# Mutating a helical minibinder against a bacterial pseudouridine synthase

An arginine, long and positively charged, is the most distinctive residue of this site on a pseudouridine synthase from a Bacteroidota bacterium. It sits on a loop, and the site also takes in other loops and a short helix. All structures here were modelled, and each gain, loss or preservation of binding was computed rather than measured.

Target sequence: MIMEENKFIYIAYNKPAGIVCTTEKIAGNIIDAIAHKENILPVGRLDKDSEGLILLTNNGVVINRIIHPDFQHEKEYIVTLNLPLRNQFLKQMAEGVNIGEAVTKPCRIKQETGTRRVFRIVLKQGLNRQIRRMCNALDYQVIKLQRVRIMNIKLGKLKVGEWRDLTEDEVNELFLQLT

Starting binder sequence: QSKREKREAAREKLGDKLFKMYKKVIERAAKAGGDEEESDKLFEELYKEQQKMYDEFYKMMEEIAKQQ

Predicted starting complex, target first:
């Protein structure tokens, strides 16, 4: 299928911890880390100490549609904690956590198979350092935070520090969800 | 220009405006040196300005649709 989107770039990057989602010319900026020949920008942000999926594109409409909080698109994370999950943790996280200036919205959450220290969470909101603040409010510290999905785009087998173009099917489905 | 060409031009103009403004905002946020409160303010302003760009776009699309 040939769409006007063919003149735009869409990539998925597996951001290492320590890379900053900025265009500023500082060590560890995401633009230099990827070194793409086209003028592309990160779609939203991922904390410096977080890792995993971030999208980049030169399509301004797509950037707006993904990052604007009114659209409430899903983002999925795998979270590693400093302590094993205790009773009620998953329920408290799912129902909403008071993080000071807000009570977080309900969300889907599931313990990962084979460990009591790792859970998966799906958010439709992106408050500043939200997952870390939710965990801290329940007396846990996040050791590792990895975004593994934005909407239909999954991190999959993409290795840390590497990037790839989105497939045609990924782009087509992305556009269906954004309209 | 045909209606199709005018619509394509309007979409391209919108995308370019959205992209350029987003670029300016992330550059300003970077210069704020990690000040998260200043960054949040910049993004709130971004969303308001981008909504104005969409409003102008839809107005142009209505005008194009009225042409014979």

The 68-residue binder presented two helices to the target. From helix 1, Leu18, Phe19 and Tyr22 covered a largely nonpolar patch formed by target Leu41, Gly60, Val61, Ile63 and Ile67. From helix 2, Phe43 lay against that arginine, target Arg45. Each mutant was compared with the parent, meaning the best design up to that point.

## 1. E27N

E27N, in binder helix 1, was predicted to stabilize the complex. The glutamate had only grazed target Thr23. The asparagine hydrogen-bonded to the loop of Thr22, Thr23 and Glu24, including the Thr23 backbone, and rested against Glu24. A short, neutral amide can both donate and accept hydrogen bonds, which probably suited this acidic loop better than another negative charge. The mutant became the parent.

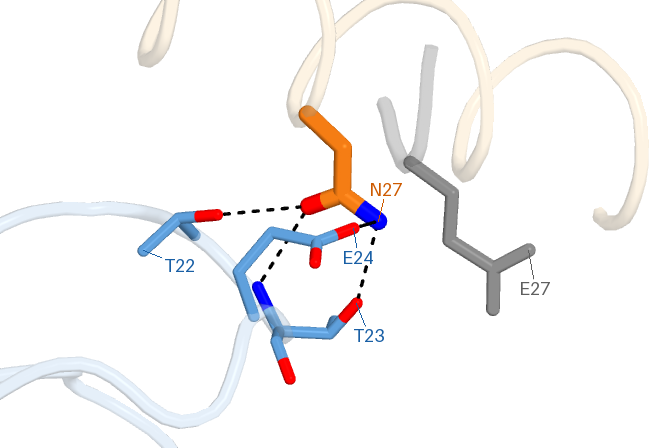
E27N beside target Thr22, Thr23 and Glu24, with the old side chain in gray, the new one in orange and target residues in blue. In every panel, a dashed line is a polar contact in that particular model; a bond that most other predictions lack is treated as absent in the text.

## 2. A29F

A29F was predicted to destabilize the complex severely. Neither alanine nor phenylalanine kept steady contact with the target from this helix 1 position. Elsewhere, binder Glu36 lost its packing on target Arg133, and binder Ser39 its hydrogen bond to target Arg45. The bulky ring may have shifted how the helices sat, although that explanation is indirect. Ala29 was kept.

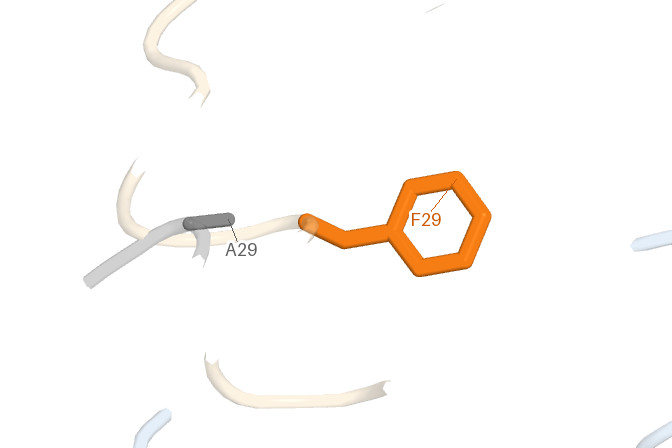
A29F, with no target residue near enough to be drawn.

## 3. Q50W

The prediction for Q50W, in helix 2, was a more stable complex. Glutamine had hydrogen-bonded to target Asn64, whereas tryptophan lay across Ile63, Asn64 and Ile67 on the target helix. Covering the isoleucines with a broad aromatic ring apparently outweighed the loss of both that bond and binder Tyr47's contacts with target Ile67. The parent now carried E27N+Q50W.

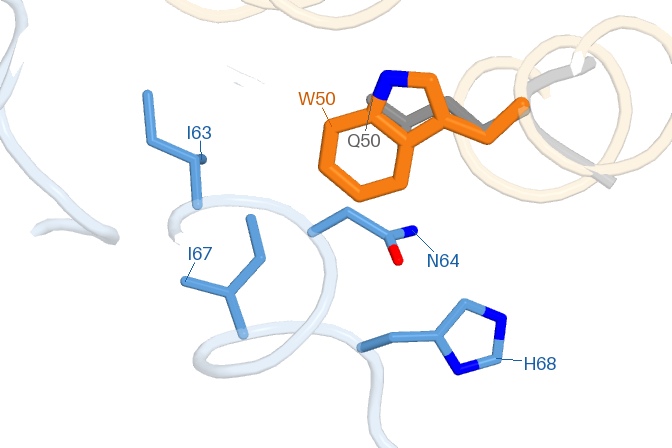
Q50W with target Ile63, Asn64, Ile67 and His68.

## 4. A29F

On the new parent, A29F was again predicted to destabilize the complex, though less severely. This time the ring settled against target Arg45, which alanine had scarcely reached. Binder Asn27, however, lost its hydrogen bond to the backbone of target Thr23 and its packing on Glu24. On both parents, then, the extra bulk seemed to disturb existing contacts, and alanine stayed.

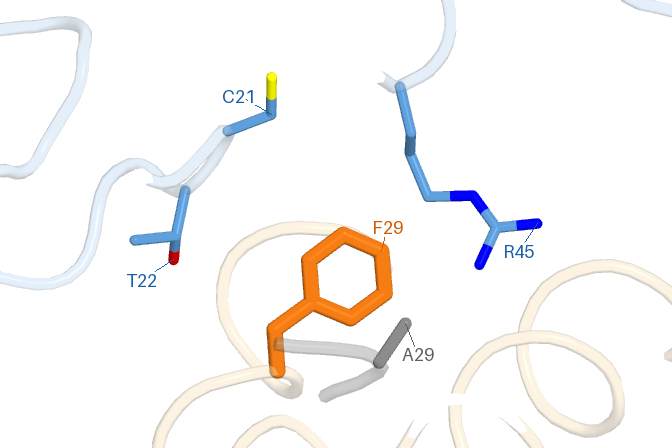
A29F near target Cys21, Thr22 and Arg45.

## 5. I26L

I26L left the predicted stability about the same. Isoleucine had rested on target Pro42 from helix 1, and leucine reached Leu41 and Arg45 as well. Meanwhile, binder Asn27 gave up its hydrogen bond to the backbone of target Thr23. The gain and loss may have cancelled, and the parent retained Ile26.

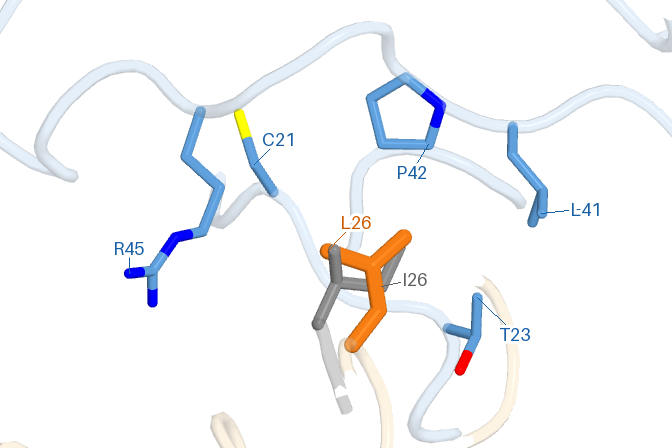
I26L among target Cys21, Thr23, Leu41, Pro42 and Arg45.

## 6. L18N

With L18N, in helix 1, the complex was predicted to become less stable. Leucine had covered target Gly60 and Val61, but asparagine reached only Gly60. Binder Phe19 also came away from target Gly60 and Ile63, and binder Trp50 from Ile63. A small polar group probably could not hold this nonpolar cluster together, even with new salt bridges elsewhere. Leucine was kept.

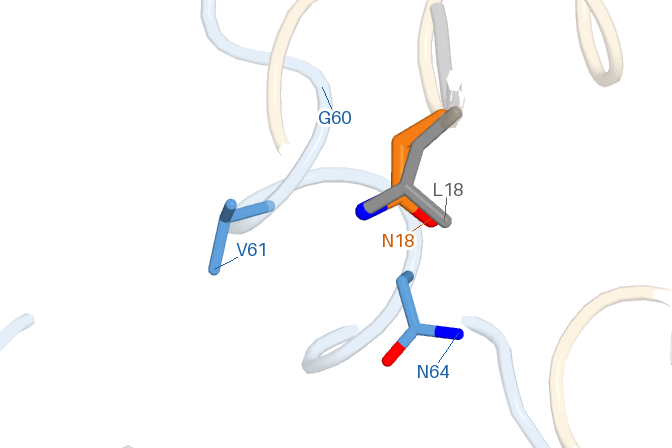
L18N beside target Gly60, Val61 and Asn64.

## 7. Q67M

No appreciable change in stability was predicted for Q67M. Neither side chain engaged the target steadily from the binder's C-terminal tail, so the added hydrophobicity had no target surface to cover. A salt bridge appeared between binder Glu36 and target Arg129 without evident benefit, and the mutation was dropped.

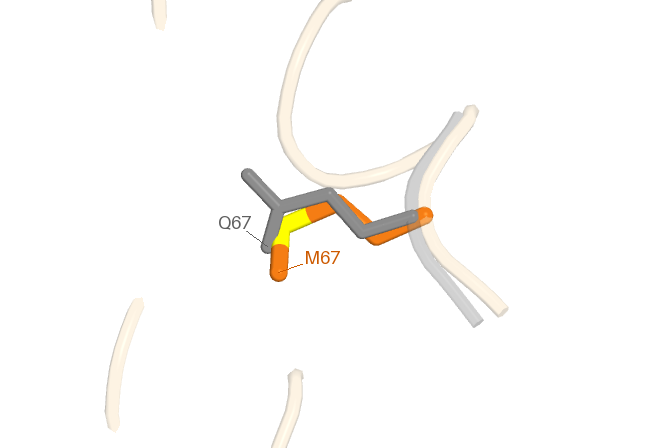
Q67M, with no target residue within drawing range.

## 8. W50M

Replacing the helix 2 tryptophan with methionine, W50M, was predicted to destabilize the complex. Methionine still touched target Asn64 but no longer covered Ile63 or Ile67. Binder Tyr47 returned to target Ile67, while binder Phe19 lost target Gly60 and Ile63. The slender chain was presumably too narrow to span the patch, and Trp50 remained.

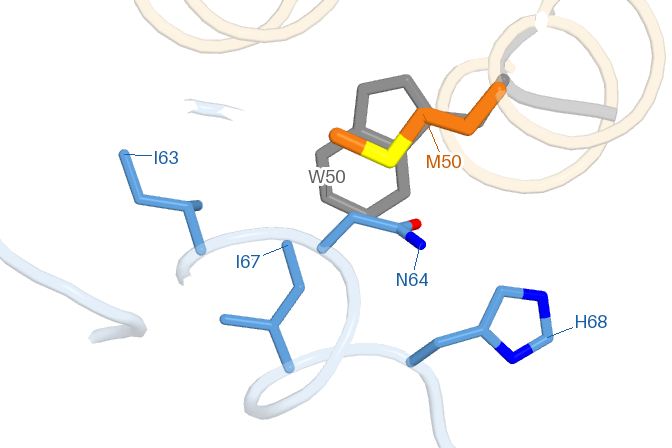
W50M with target Ile63, Asn64, Ile67 and His68.

## 9. Y54W

Y54W was predicted neither to stabilize nor to destabilize the complex. Tyrosine, late in helix 2, had both leaned on target Asn64 and hydrogen-bonded to it. Tryptophan preserved a hydrogen bond to Asn64 and moved its packing to Val61. Either aromatic ring with a hydrogen-bonding group seemed adequate, and the parent kept tyrosine.

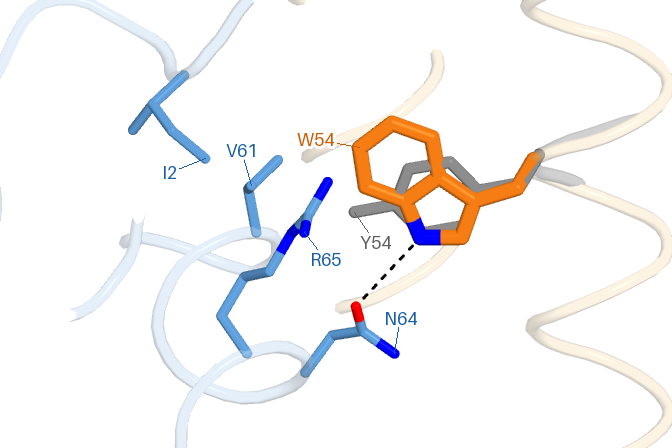
Y54W near target Ile2, Val61, Asn64 and Arg65.

## 10. S2T

S2T made little difference to the predicted stability. Both small hydroxyl side chains, at the binder's N-terminal end, lacked lasting contact with the target. The salt bridge from binder Glu36 to target Arg129 appeared again, with no evident gain. Serine was retained.

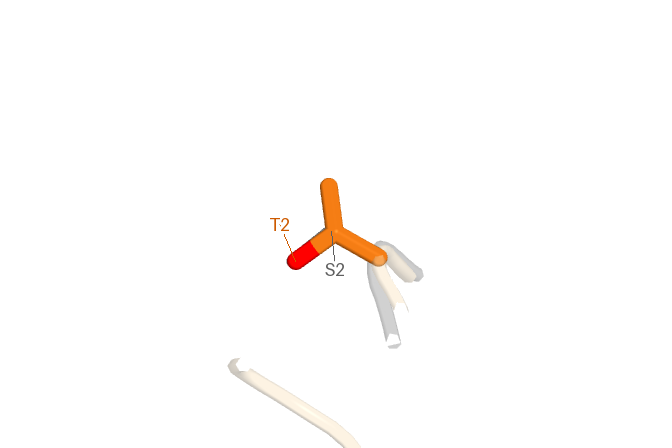
S2T, with no target residue close enough to show.

## 11. E8R

The charge reversal E8R was predicted to leave the complex about as stable as before. Glutamate, early in helix 1, had just brushed target Lys7, and arginine formed a salt bridge with target Glu4 instead. Exposed ion pairs compete with water, which may explain why this one added so little. It was not carried forward.

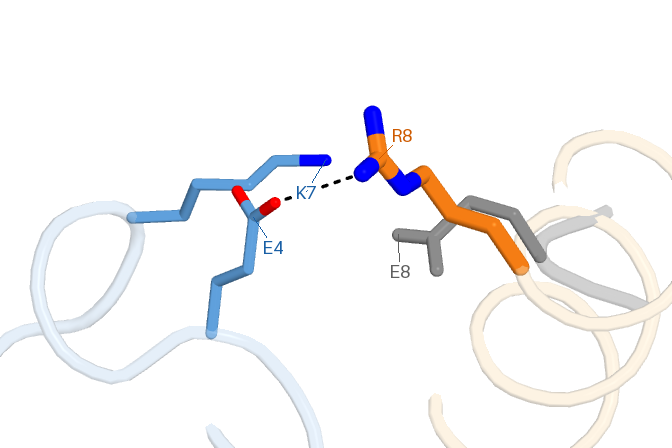
E8R beside target Glu4 and Lys7.

## 12. S39T

For S39T, the predicted stability was essentially unchanged. Serine in helix 2 had made only glancing contact with target Arg45 and Asn128, while threonine packed against Asn128. One extra methyl group against a polar loop probably buried too little surface to matter, and Ser39 stayed.

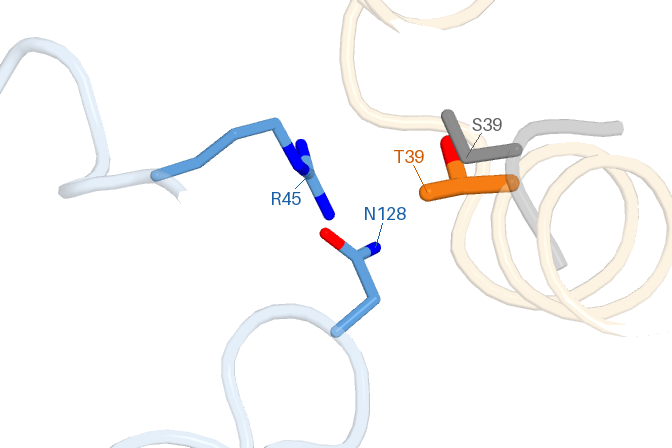
S39T near target Arg45 and Asn128.

## 13. W50L

W50L was predicted to destabilize the complex sharply. Like methionine, leucine kept target Asn64 but lost Ile63 and Ile67, and binder Phe19 again lost target Ile63. Glutamine, methionine and leucine had all fallen short of tryptophan, suggesting that this position needed breadth as well as hydrophobicity. The contacts did not clearly explain why leucine fared worse than methionine. Tryptophan was kept.

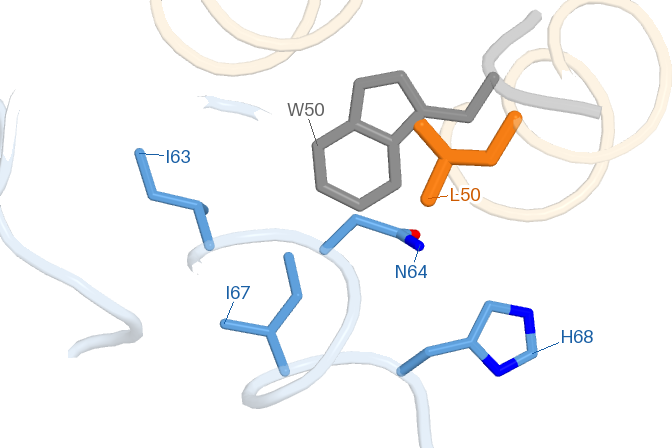
W50L with target Ile63, Asn64, Ile67 and His68.

## 14. E36G

Removing a side chain with E36G had no clear effect on predicted stability. Glutamate, near the start of helix 2, had lain against target Asn128 and Arg133 and formed a salt bridge with the latter. Glycine hardly reached Asn128. New hydrogen bonds from the binder backbone, Gly34 to target Arg45 and Asp35 to target Asn128, may have compensated. The parent kept Glu36.

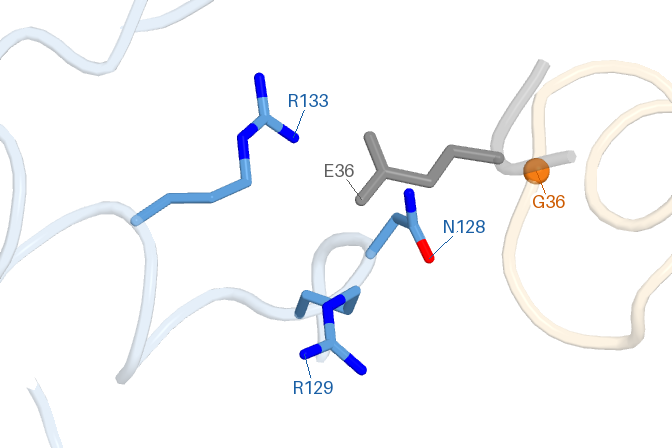
E36G near target Asn128, Arg129 and Arg133.

## 15. K23I

A much less stable complex was predicted for K23I, in helix 1. Lysine had stretched across target Thr23 and Leu41, whereas isoleucine touched only Leu41. Binder Ala30 also lost contact with target Thr22. Lysine had made no salt bridge, so its long, flexible chain may have mattered by reaching a loop that the short, branched isoleucine could not. Lys23 remained.

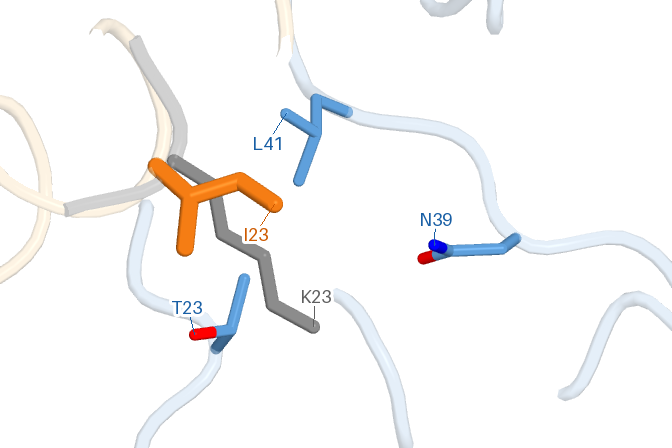
K23I beside target Thr23, Asn39 and Leu41.

## 16. L14N

L14N was predicted to destabilize the complex. This helix 1 leucine had only skimmed target Val61, and asparagine made no steady contact with the target. Binder Tyr54, however, lost both its hydrogen bond and its packing with target Asn64. Leu14 may therefore have helped to position helix 2, and it was retained.

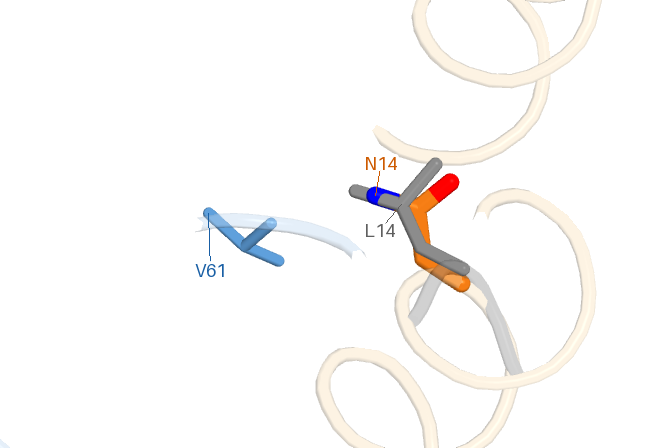
L14N near target Val61.

## The resulting design

The best design overall was E27N+Q50W. It was predicted to form a far more stable complex than the starting binder, and its interface was modelled with confidence.

Final binder sequence: QSKREKREAAREKLGDKLFKMYKKVINRAAKAGGDEEESDKLFEELYKEWQKMYDEFYKMMEEIAKQQ

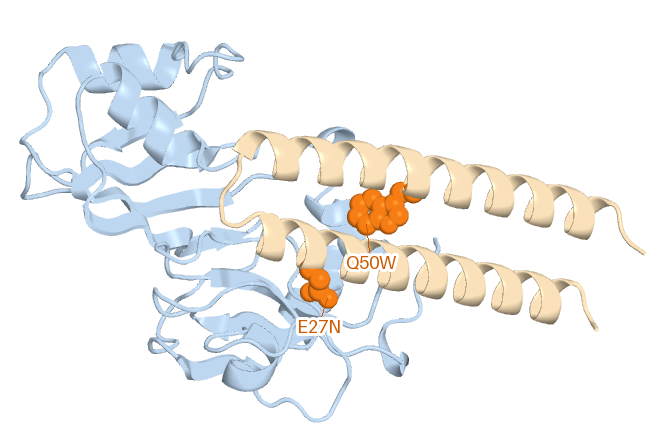
The whole final complex, with the target in pale blue, the binder in pale orange and the side chains that differ from the start as orange spheres.

## What the predictions favor for this target

The predictions favor broad nonpolar cover over the target helix from Gly60 to Ile67 and the adjoining Leu41. That means a leucine at binder position 18 and, at 50, a tryptophan wide enough to span target Ile63 and Ile67. Binder Phe19 and Tyr22 completed this core, with Tyr22 hydrogen-bonding to the backbone of target Pro42 and Gly44. Binder Phe43 rested on target Arg45, and binder Tyr47 on target His68 and Pro69. These four aromatics were never mutated, so their importance was inferred from contacts alone.

At the target loop from Thr22 to Glu24, the models favor a short, neutral amide at binder position 27 and the long lysine at 23. Position 26 accepted isoleucine or leucine, and position 54 accepted tyrosine or tryptophan, each hydrogen-bonded to target Asn64.

The predictions argue against shrinking Trp50, placing asparagine at binder position 14 or 18, swapping Lys23 for isoleucine, or adding a bulky ring at 29. Mutations at the binder's ends and at peripheral positions 8, 36 and 39 changed little, even when a salt bridge was made or lost.